Interviewer: The target is a polymerase/histidinol phosphatase N-terminal domain-containing protein from Spirochaetota, or possibly one domain of it: MIDLHTHSNQSDGELSPAELITRAGEIGLSAIALTDHDTTAGIDEAQAQADKVGIRFIPGVEIHVDFYSGEFHLLGLGLKMNRISALNSFLHEIRRRRAQRNNEMIKLMRNDGMDITLDKLNAYAGSDVVGRLHFAHWFIDAGKAKNIPDVFKRWLGPEGPYYIRKNLPSLKEAISSVHSAGGKAVIAHPKSLRLSYTWFETCLSEWRALGLDGIEALHSGNTGRESRRLAKIADELGMIITGGSDFHGTSRPDRRLGFGAAGMEISDELLAPFNDE

The starting minibinder has 92 residues: MRLDDDDLDEDLDDLLWWYDEADDDDPDDKRSIAAQVAFLFLLSLQNGISVDTSVLKKFITEERLDYFLDFLYSHGGDIDEDTRKELRRRFR

A model of the two together, with the target as the first chain:
């Protein structure tokens, strides 16, 4: 039983990296990857704890990628920590662009006389990264909107006065950065892309030519049928298949550590691409 | 690429479901979904599968059909020009 897609409190997960690895050992996982959003900050702590517990640790990351449909996340799996500096610089730029977008939105709103600050937005976000949802909560608390949909319709949507397009990396850039660290580039939870299987297969053939290594066919959000169809597409293209829970903690009780598609245990066989010797 | 009646139905059901869900700030999602419906119909014509363009007309007007076909082409859709002409003709 393994898990190749997990989150710690270094992004939006509940557990510290060390607590996550301890939990994996208690459950009896033979291997775990830590794949926090746009950061490798938890990897050294997770590796140290994995050495203590006697579990195999796979350094990873989950990168936000620019796309025209749904949500595109790219896993970097099997990162080599002695080759990590270029990837870390790339990830730092992603986080910097997000902060810049937030600051530009605040500036536009303040220019219109709104009493909004980054400190007020951080109060909504807590430990999370500030995003448009936290801006929306500010509008509601300020009495400028009734609910979240009203905020996006009037203020923060594409036709609103404070809309700023996300500045995310291209897929090609993200794949290159994962490869520079010696990792495998794997599409996370392909269902989130909102692509039909027919269109996804067309895209995947092209993305393979960009250097994409695989897809997460065995994600905890997939039915058995969905996973089998994705696995067939990957096999026909000679691509890696991975599996993961997308574990976060008690906020996502449906995401059980070590369990993937259709609530099934994630097989150790999926480690084969990461057995470099 | 091959497509049969069961594949068409499954993919179309997913696209219709996501179109109804795309009610946030997702104009790109609605555009992508409409373009994917057009792609399925083009691919159906290439594979000799009977299509009902009244379903497609729920998403795309005749005036905007080329806009969505160009969107697909710019994002990796490779459907030949004769098939595109046939779909345009069925919209008339």
């Amino acid at each position: 039983m393994i898990d190749l897609h997990t989150h710690s409190n270094q992004s939006d997960g509940e557990l510290s990296p060390a607590e996550l690895i301890t939990r994996a050992g208690e459950i009896g996982l033979s291997a775990i990857a830590l794949t926090d959003h746009d950061t490798t900050a938890g990897i050294d702590e997770a590796q140290a704890q994995a050495d203590k517990v006697g579990i195999r640790f796979i350094p990873g990351v989950e990168i936000h990628v620019d796309f025209y449909s749904g949500e595109f996340h790219l896993l970097g799996l099997g990162l080599k920590m002695n080759r990590i500096s270029a990837l870390n610089s790339f990830l730092h730029e992603i986080r910097r662009r997000r902060a810049q977008r937030n600051n530009e939105m605040i500036k536009l709103m303040r220019n219109d006389g709104m009493d909004i600050t980054l400190d007020k937005l951080n109060a909504y976000a807590g430990s999370d990264v500030v995003g448009r949802l936290h801006f929306a909560h500010w509008f509601i608390d300020a009495g400028k909107a009734k609910n979240i949909p009203d905020v996006f319709k009037r203020w923060l949507g594409p036709e609103g006065p404070y809309y700023i397009r996300k500045n995310l990396p291209s897929l090609k850039e993200a794949i290159s950065s994962v490869h520079s660290a010696g990792g495998k580039a794997v599409i996370a939870h392909p269902k989130s892309l909102r692509l039909s299987y027919t269109w996804f297969e067309t895209c995947l053939s092209e993305w393979r030519a960009l250097g994409l290594d695989g897809i997460e066919a065995l994600h905890s959000g997939n039915t058995g049928r969905e996973s089998r169809r994705l696995a067939k597409i990957a096999d026909e293209l000679g691509m890696i298949i991975t599996g993961g829970s997308d574990f976060h903690g008690t906020s996502r009780p449906d995401r059980r550590l070590g369990f993937g598609a259709a609530g099934m245990e994630i097989s150790d066989e999926l480690l084969a691409p990461f057995n470099d010797e | 690429m091959r497509l049969d009646d069961d594949d068409l139905d499954e993919d179309l059901d997913d696209l219709l479901w996501w179109y109804d869900e795309a009610d946030d700030d997702d104009p790109d999602d609605k555009r992508s979904i409409a373009a994917q419906v057009a792609f399925l119909f083009l691919l159906s014509l290439q594979n000799g599968i009977s299509v009902d363009t009244s379903v497609l007309k729920k998403f795309i007007t005749e005036e905007r059909l080329d806009y969505f076909l160009d969107f697909l082409y710019s994002h990796g859709g490779d459907i030949d020009e004769d098939t595109r002409k046939e779909l345009r003709r069925r919209f008339r």

Where do they meet?

Designer: Binder helix 1 lies along target Arg194 to Thr198, with acidic side chains reaching Arg194, Arg225 and Arg229. Helices 2 and 4 meet the target's aromatic Tyr68 and Trp199. All structures and binding changes here are computational predictions, not experimental observations.

Interviewer: What happens with Asp25Gly + Asp29Leu + Gln36Asn, in a binder loop and helix 2?

Designer: The design ranks far lower than the start, which remains the current lead. It has no reliable placement. Binder Gln36 normally hydrogen-bonds to the backbone of target Arg194 and Ser196, and the shorter asparagine may not reach, though the other mutations could also contribute.

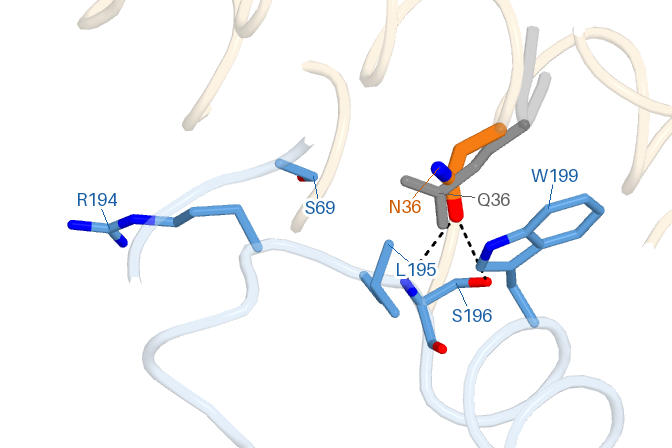
Gln36Asn near target Arg194, Ser196 and Trp199, with the old side chain gray, the new one orange and target residues blue. Only one of the repeated predictions is pictured each time, with dashes for its possible hydrogen bonds; the text goes by what most predictions agree on, which may be fewer bonds.

Interviewer: And Gly77Ala, in a loop?

Designer: It ranks higher and becomes the current lead. Glycine only grazes target Trp199, whereas alanine rests against it. The added methyl probably covers more of that large nonpolar ring.

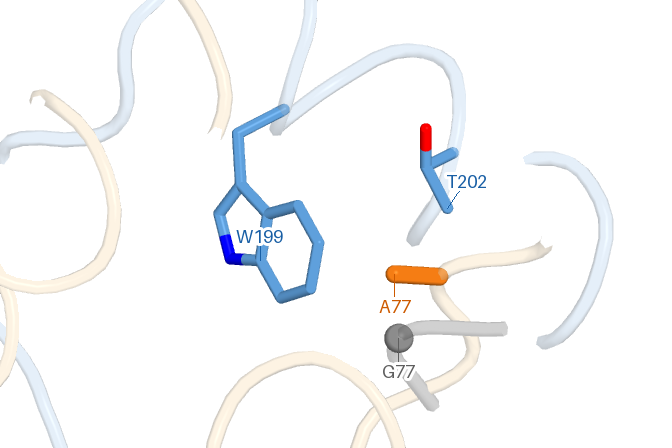
Gly77Ala beside target Trp199 and Thr202.

Interviewer: How about Glu10Trp + Asp28Val + Leu72Phe, in helices 1, 2 and 4?

Designer: That ranks far lower and is dropped. Binder Trp10 trades salt bridges to target Arg225 and Arg229 for packing, while Val28, like the aspartate, only skims target Tyr68. Binder Phe72 still meets target Trp199, but nearby His75 and Ala77 lose their contacts. The larger ring may displace them, although no mutation is isolated here.

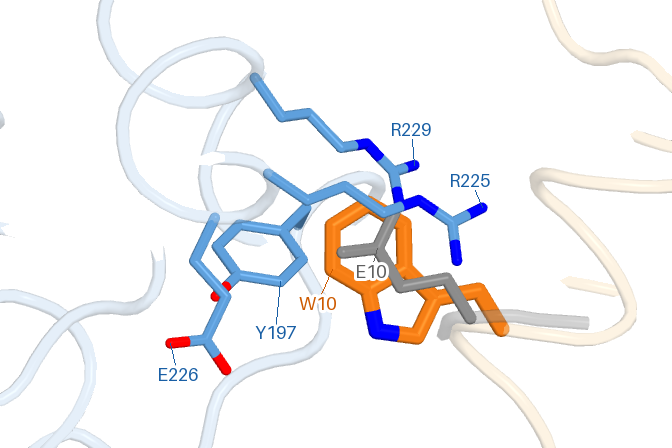
Glu10Trp among target Tyr197, Arg225, Glu226 and Arg229.

Interviewer: What does Asp14Asn + Asp28Arg + Phe39Tyr do, across helices 1 and 2?

Designer: It ranks higher, and all three carry forward. Binder Tyr39 stays against target Trp199 and gains a hydrogen bond to Thr202, which suits its added hydroxyl. Binder Arg28 is long enough to lie against target Tyr68 and hydrogen-bond to the Phe67 backbone. Either gain could explain the result, while binder Asn14 remains marginal.

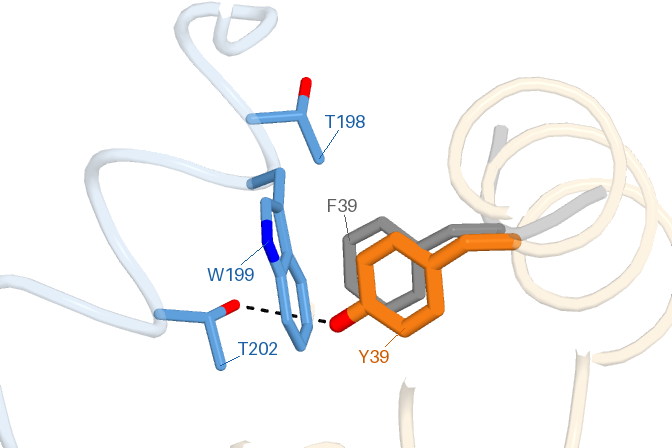
Phe39Tyr with target Thr198, Trp199 and Thr202.

Interviewer: And Asp5Gln + Asp7Asn, early in helix 1?

Designer: The pair ranks higher and joins the current lead. The contacts do not readily explain why. Binder position 5 has no lasting partner, and Asn7 gives up salt bridges to target Arg225 and Arg229. Binder Asp11 gains packing against target Tyr197, but it and Asp25 also lose salt bridges.

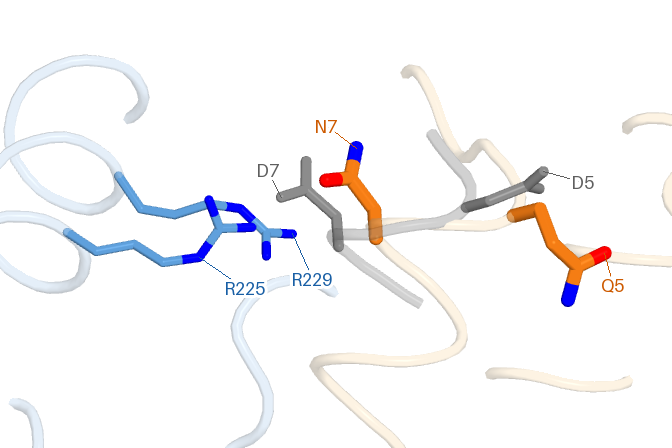
Asp5Gln + Asp7Asn with target Arg225 and Arg229.

Interviewer: Where does Glu10Val + Asp29Asn land?

Designer: About level, so the current lead stands. Binder Val10 keeps contact with target Tyr197, and Asn29 keeps the hydrogen bond to the target's Gly70 backbone. Both positions lose their salt bridges, suggesting that those charges are dispensable.

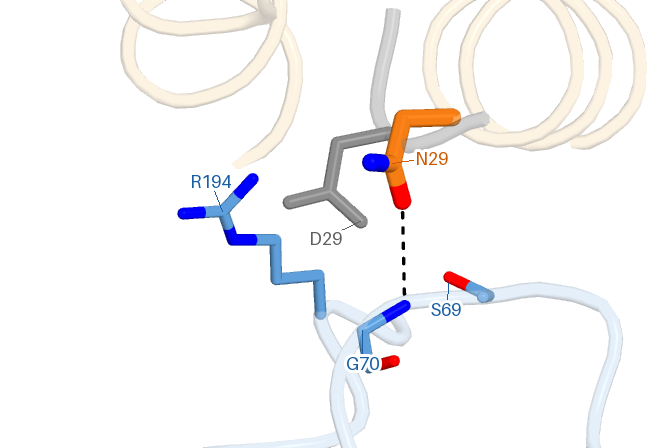
Asp29Asn near target Ser69, Gly70 and Arg194.

Interviewer: What about Asp11Phe + Phe71Arg + His75Tyr, in helices 1 and 4?

Designer: It ranks far lower, with no dependable pose, and is discarded. In the current lead, Asp11 hydrogen-bonds to target Thr198 and the backbone there, which a phenylalanine side chain cannot do. That is a plausible cause, but the other mutations also alter residues lying against target Tyr68.

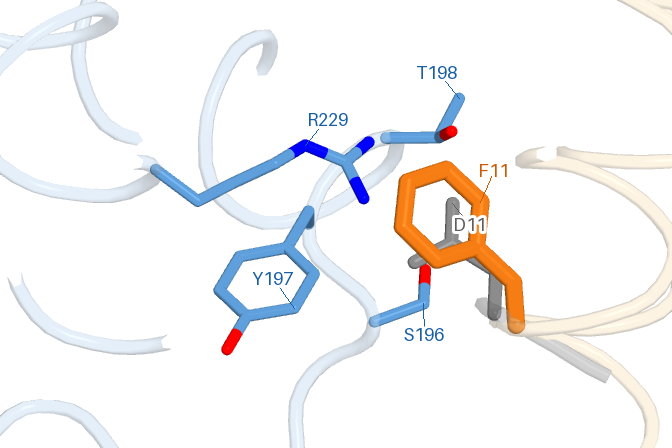
Asp11Phe laid onto the earlier design's pose, near target Ser196, Tyr197, Thr198 and Arg229.

Interviewer: How does Leu15His + Asp25Tyr + Tyr39Gly fare?

Designer: This also ranks far lower and is set aside, its placement uncertain. Glycine removes the binder ring that meets target Thr198, Trp199 and Thr202, and may loosen helix 2. Binder His15 replaces a nonpolar contact with target Ser196, while Tyr25 adds bulk to a loop. Their effects cannot be separated.

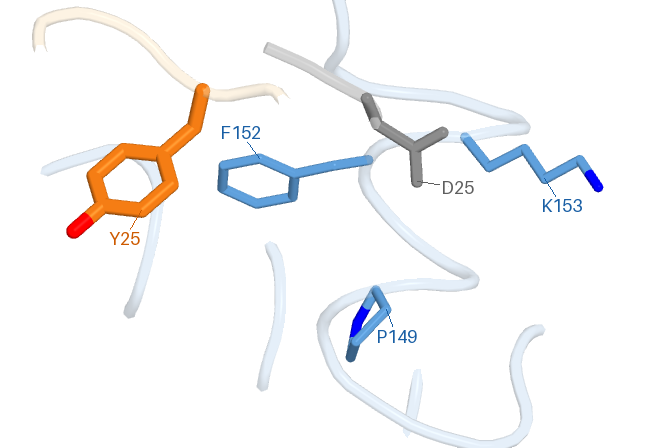
Asp25Tyr overlaid on the earlier design's pose, near target Pro149, Phe152 and Lys153.

Interviewer: And Trp18Tyr + Gln36Tyr + Ala77Ile?

Designer: It ranks far lower, without a trustworthy pose, so none is kept. Tyrosine probably cannot reproduce binder Gln36's hydrogen bonds in the same space. The other mutations may disturb helix 1's packing on target Arg194 and Leu195, or crowd Trp199.

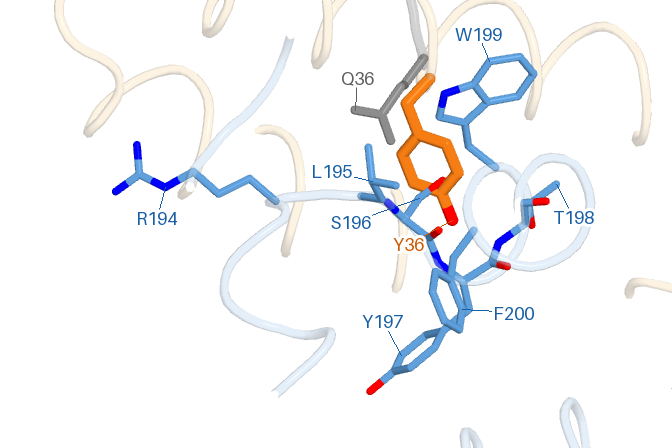
Gln36Tyr placed on the earlier design's pose, beside target Arg194 through Phe200.

Interviewer: What comes of Met1Asn + Glu10Asp + Phe71Asp?

Designer: The design ranks lower, leaving the current lead in place. Binder Asn1 loses target Thr198 and Glu201, binder Asp10 retains only the bridge to target Arg225, and binder Asp71 leaves target Tyr68. Each short polar replacement sheds packing, which may account for the drop.

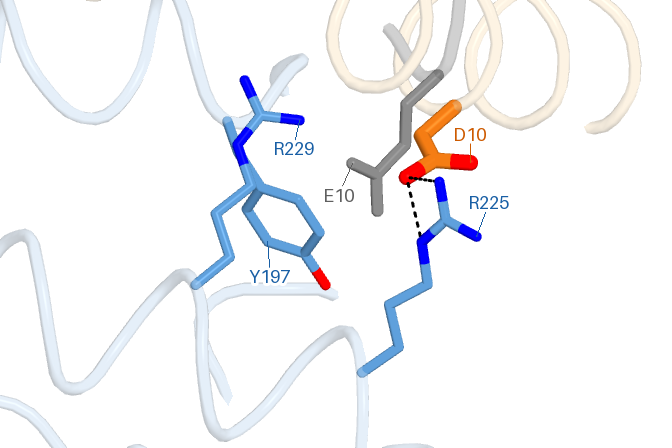
Glu10Asp with target Tyr197, Arg225 and Arg229.

Interviewer: And Glu10Trp + Phe71Trp?

Designer: This ranks higher and becomes the current lead. Binder Trp10 exchanges salt bridges for broad contact with target Tyr197, Arg225, Glu226 and Arg229, and aromatic rings generally pair well with arginine. Binder Trp71 maintains the contact with target Tyr68. Either could be responsible, but the earlier drop involving Glu10Trp now seems more likely to reflect its companions or background.

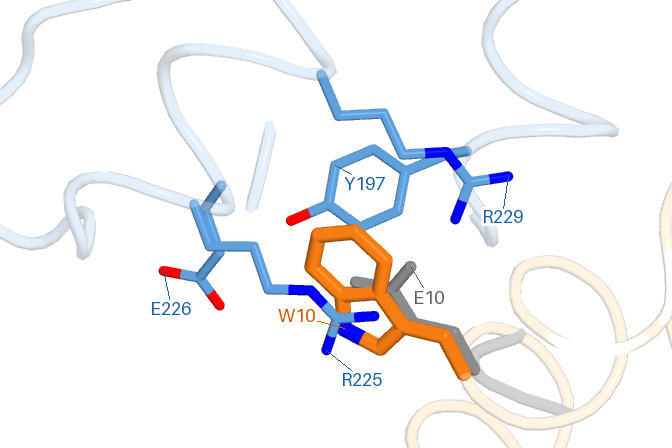
Glu10Trp beside target Tyr197, Arg225, Glu226 and Arg229.

Interviewer: What does Asn7Tyr do alone?

Designer: The ranking is essentially unchanged, and Asn7 stays. Both side chains lean on target Arg229, so the ring appears to add little.

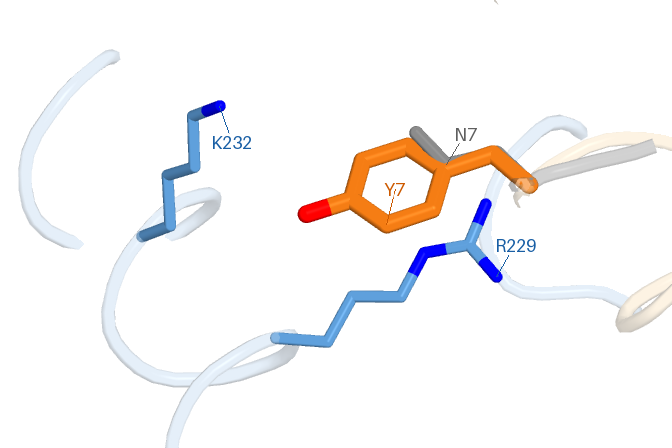
Asn7Tyr near target Arg229 and Lys232.

Interviewer: And Leu72His, in helix 4?

Designer: It ranks lower, so leucine is retained. Leucine sits against target Trp199, whereas the more polar histidine hardly reaches it, and binder His75 loses target Tyr68. An aliphatic side chain seems to seat this helix better.

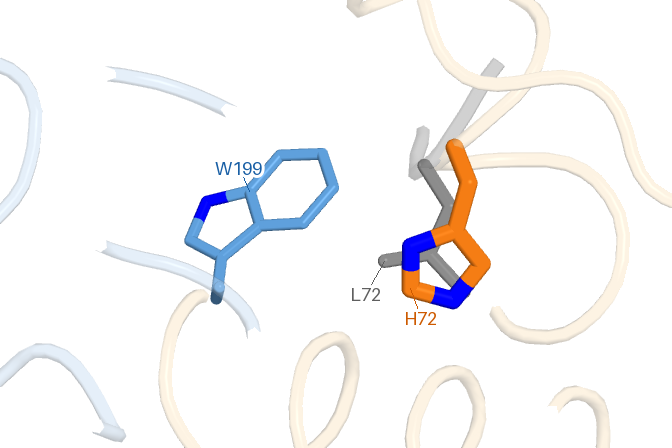
Leu72His beside target Trp199.

Interviewer: How about Asp29Leu + Leu43Val + Tyr73Arg, in helices 2 and 4?

Designer: That ranks higher, and all three are kept. Binder Leu29 gives up the target's Gly70 hydrogen bond and Arg194 salt bridge to pack against Ser69 and Arg194. Binder Val43 makes firmer contact with target Thr198, while position 73 still has no steady partner. Binder Asp25 and Arg28 gain salt bridges to target Arg132 and Asp66, respectively. No mutation earns sole credit, but Asp29Leu now looks a less likely cause of the first design's fall.

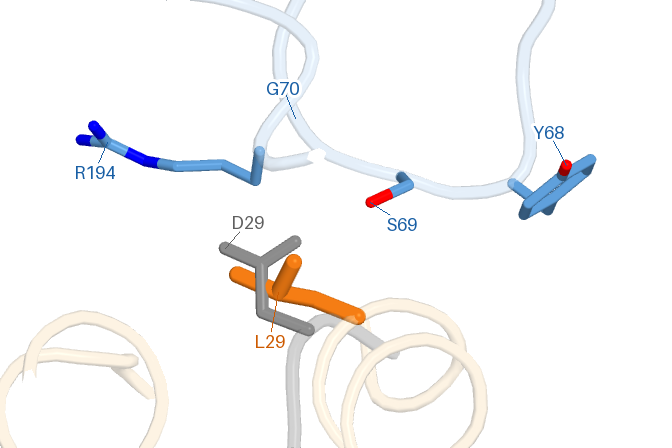
Asp29Leu near target Tyr68, Ser69, Gly70 and Arg194.

Interviewer: Which design ranks highest overall?

Designer: That one, far above the start and with a confidently predicted interface. It carries Asp5Gln + Asp7Asn + Glu10Trp + Asp14Asn + Asp28Arg + Asp29Leu + Phe39Tyr + Leu43Val + Phe71Trp + Tyr73Arg + Gly77Ala.

Its sequence is: MRLDQDNLDWDLDNLLWWYDEADDDDPRLKRSIAAQVAYLFLVSLQNGISVDTSVLKKFITEERLDYFLDWLRSHGADIDEDTRKELRRRFR

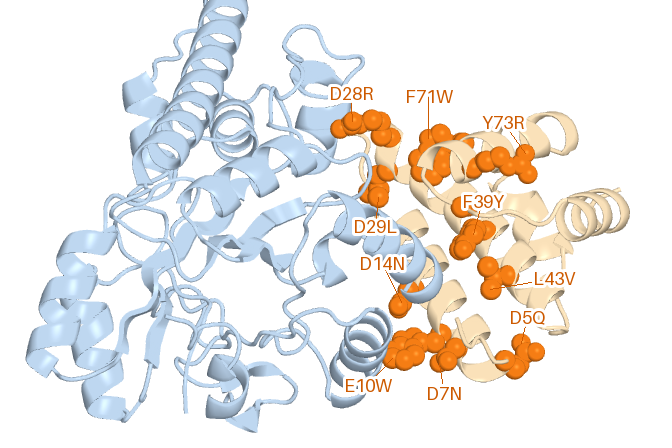
The whole final complex, with the target pale blue, the binder pale orange and side chains that differ from the start as orange spheres.

Interviewer: What does this target want from a binder?

Designer: The predictions favor a hydrogen-bonding center surrounded by packing. Binder Asp11 and Gln36 bond to the target backbone between Arg194 and Thr198, with binder Leu15 and Trp18 packed alongside. Every design replacing any of them ranks far lower, though always with other mutations present.

Around target Trp199, the favored binder residues are aliphatic Leu72 and small Ala77, each supported by a single mutation, along with Tyr39, which offers both a ring and a hydroxyl. Evidence from combined mutations supports binder Arg28 and an aromatic residue at 71 against target Tyr68, and binder Trp10 against target Tyr197 and the nearby arginines.

The predictions argue against histidine at binder position 72 and, less directly, against swapping packing residues for glycine or short polar ones. Nor do they favor simply maximizing salt bridges to the target's arginines: the highest-ranking design keeps acids at positions 11, 21 and 25 but does without them at 7, 10 and 29.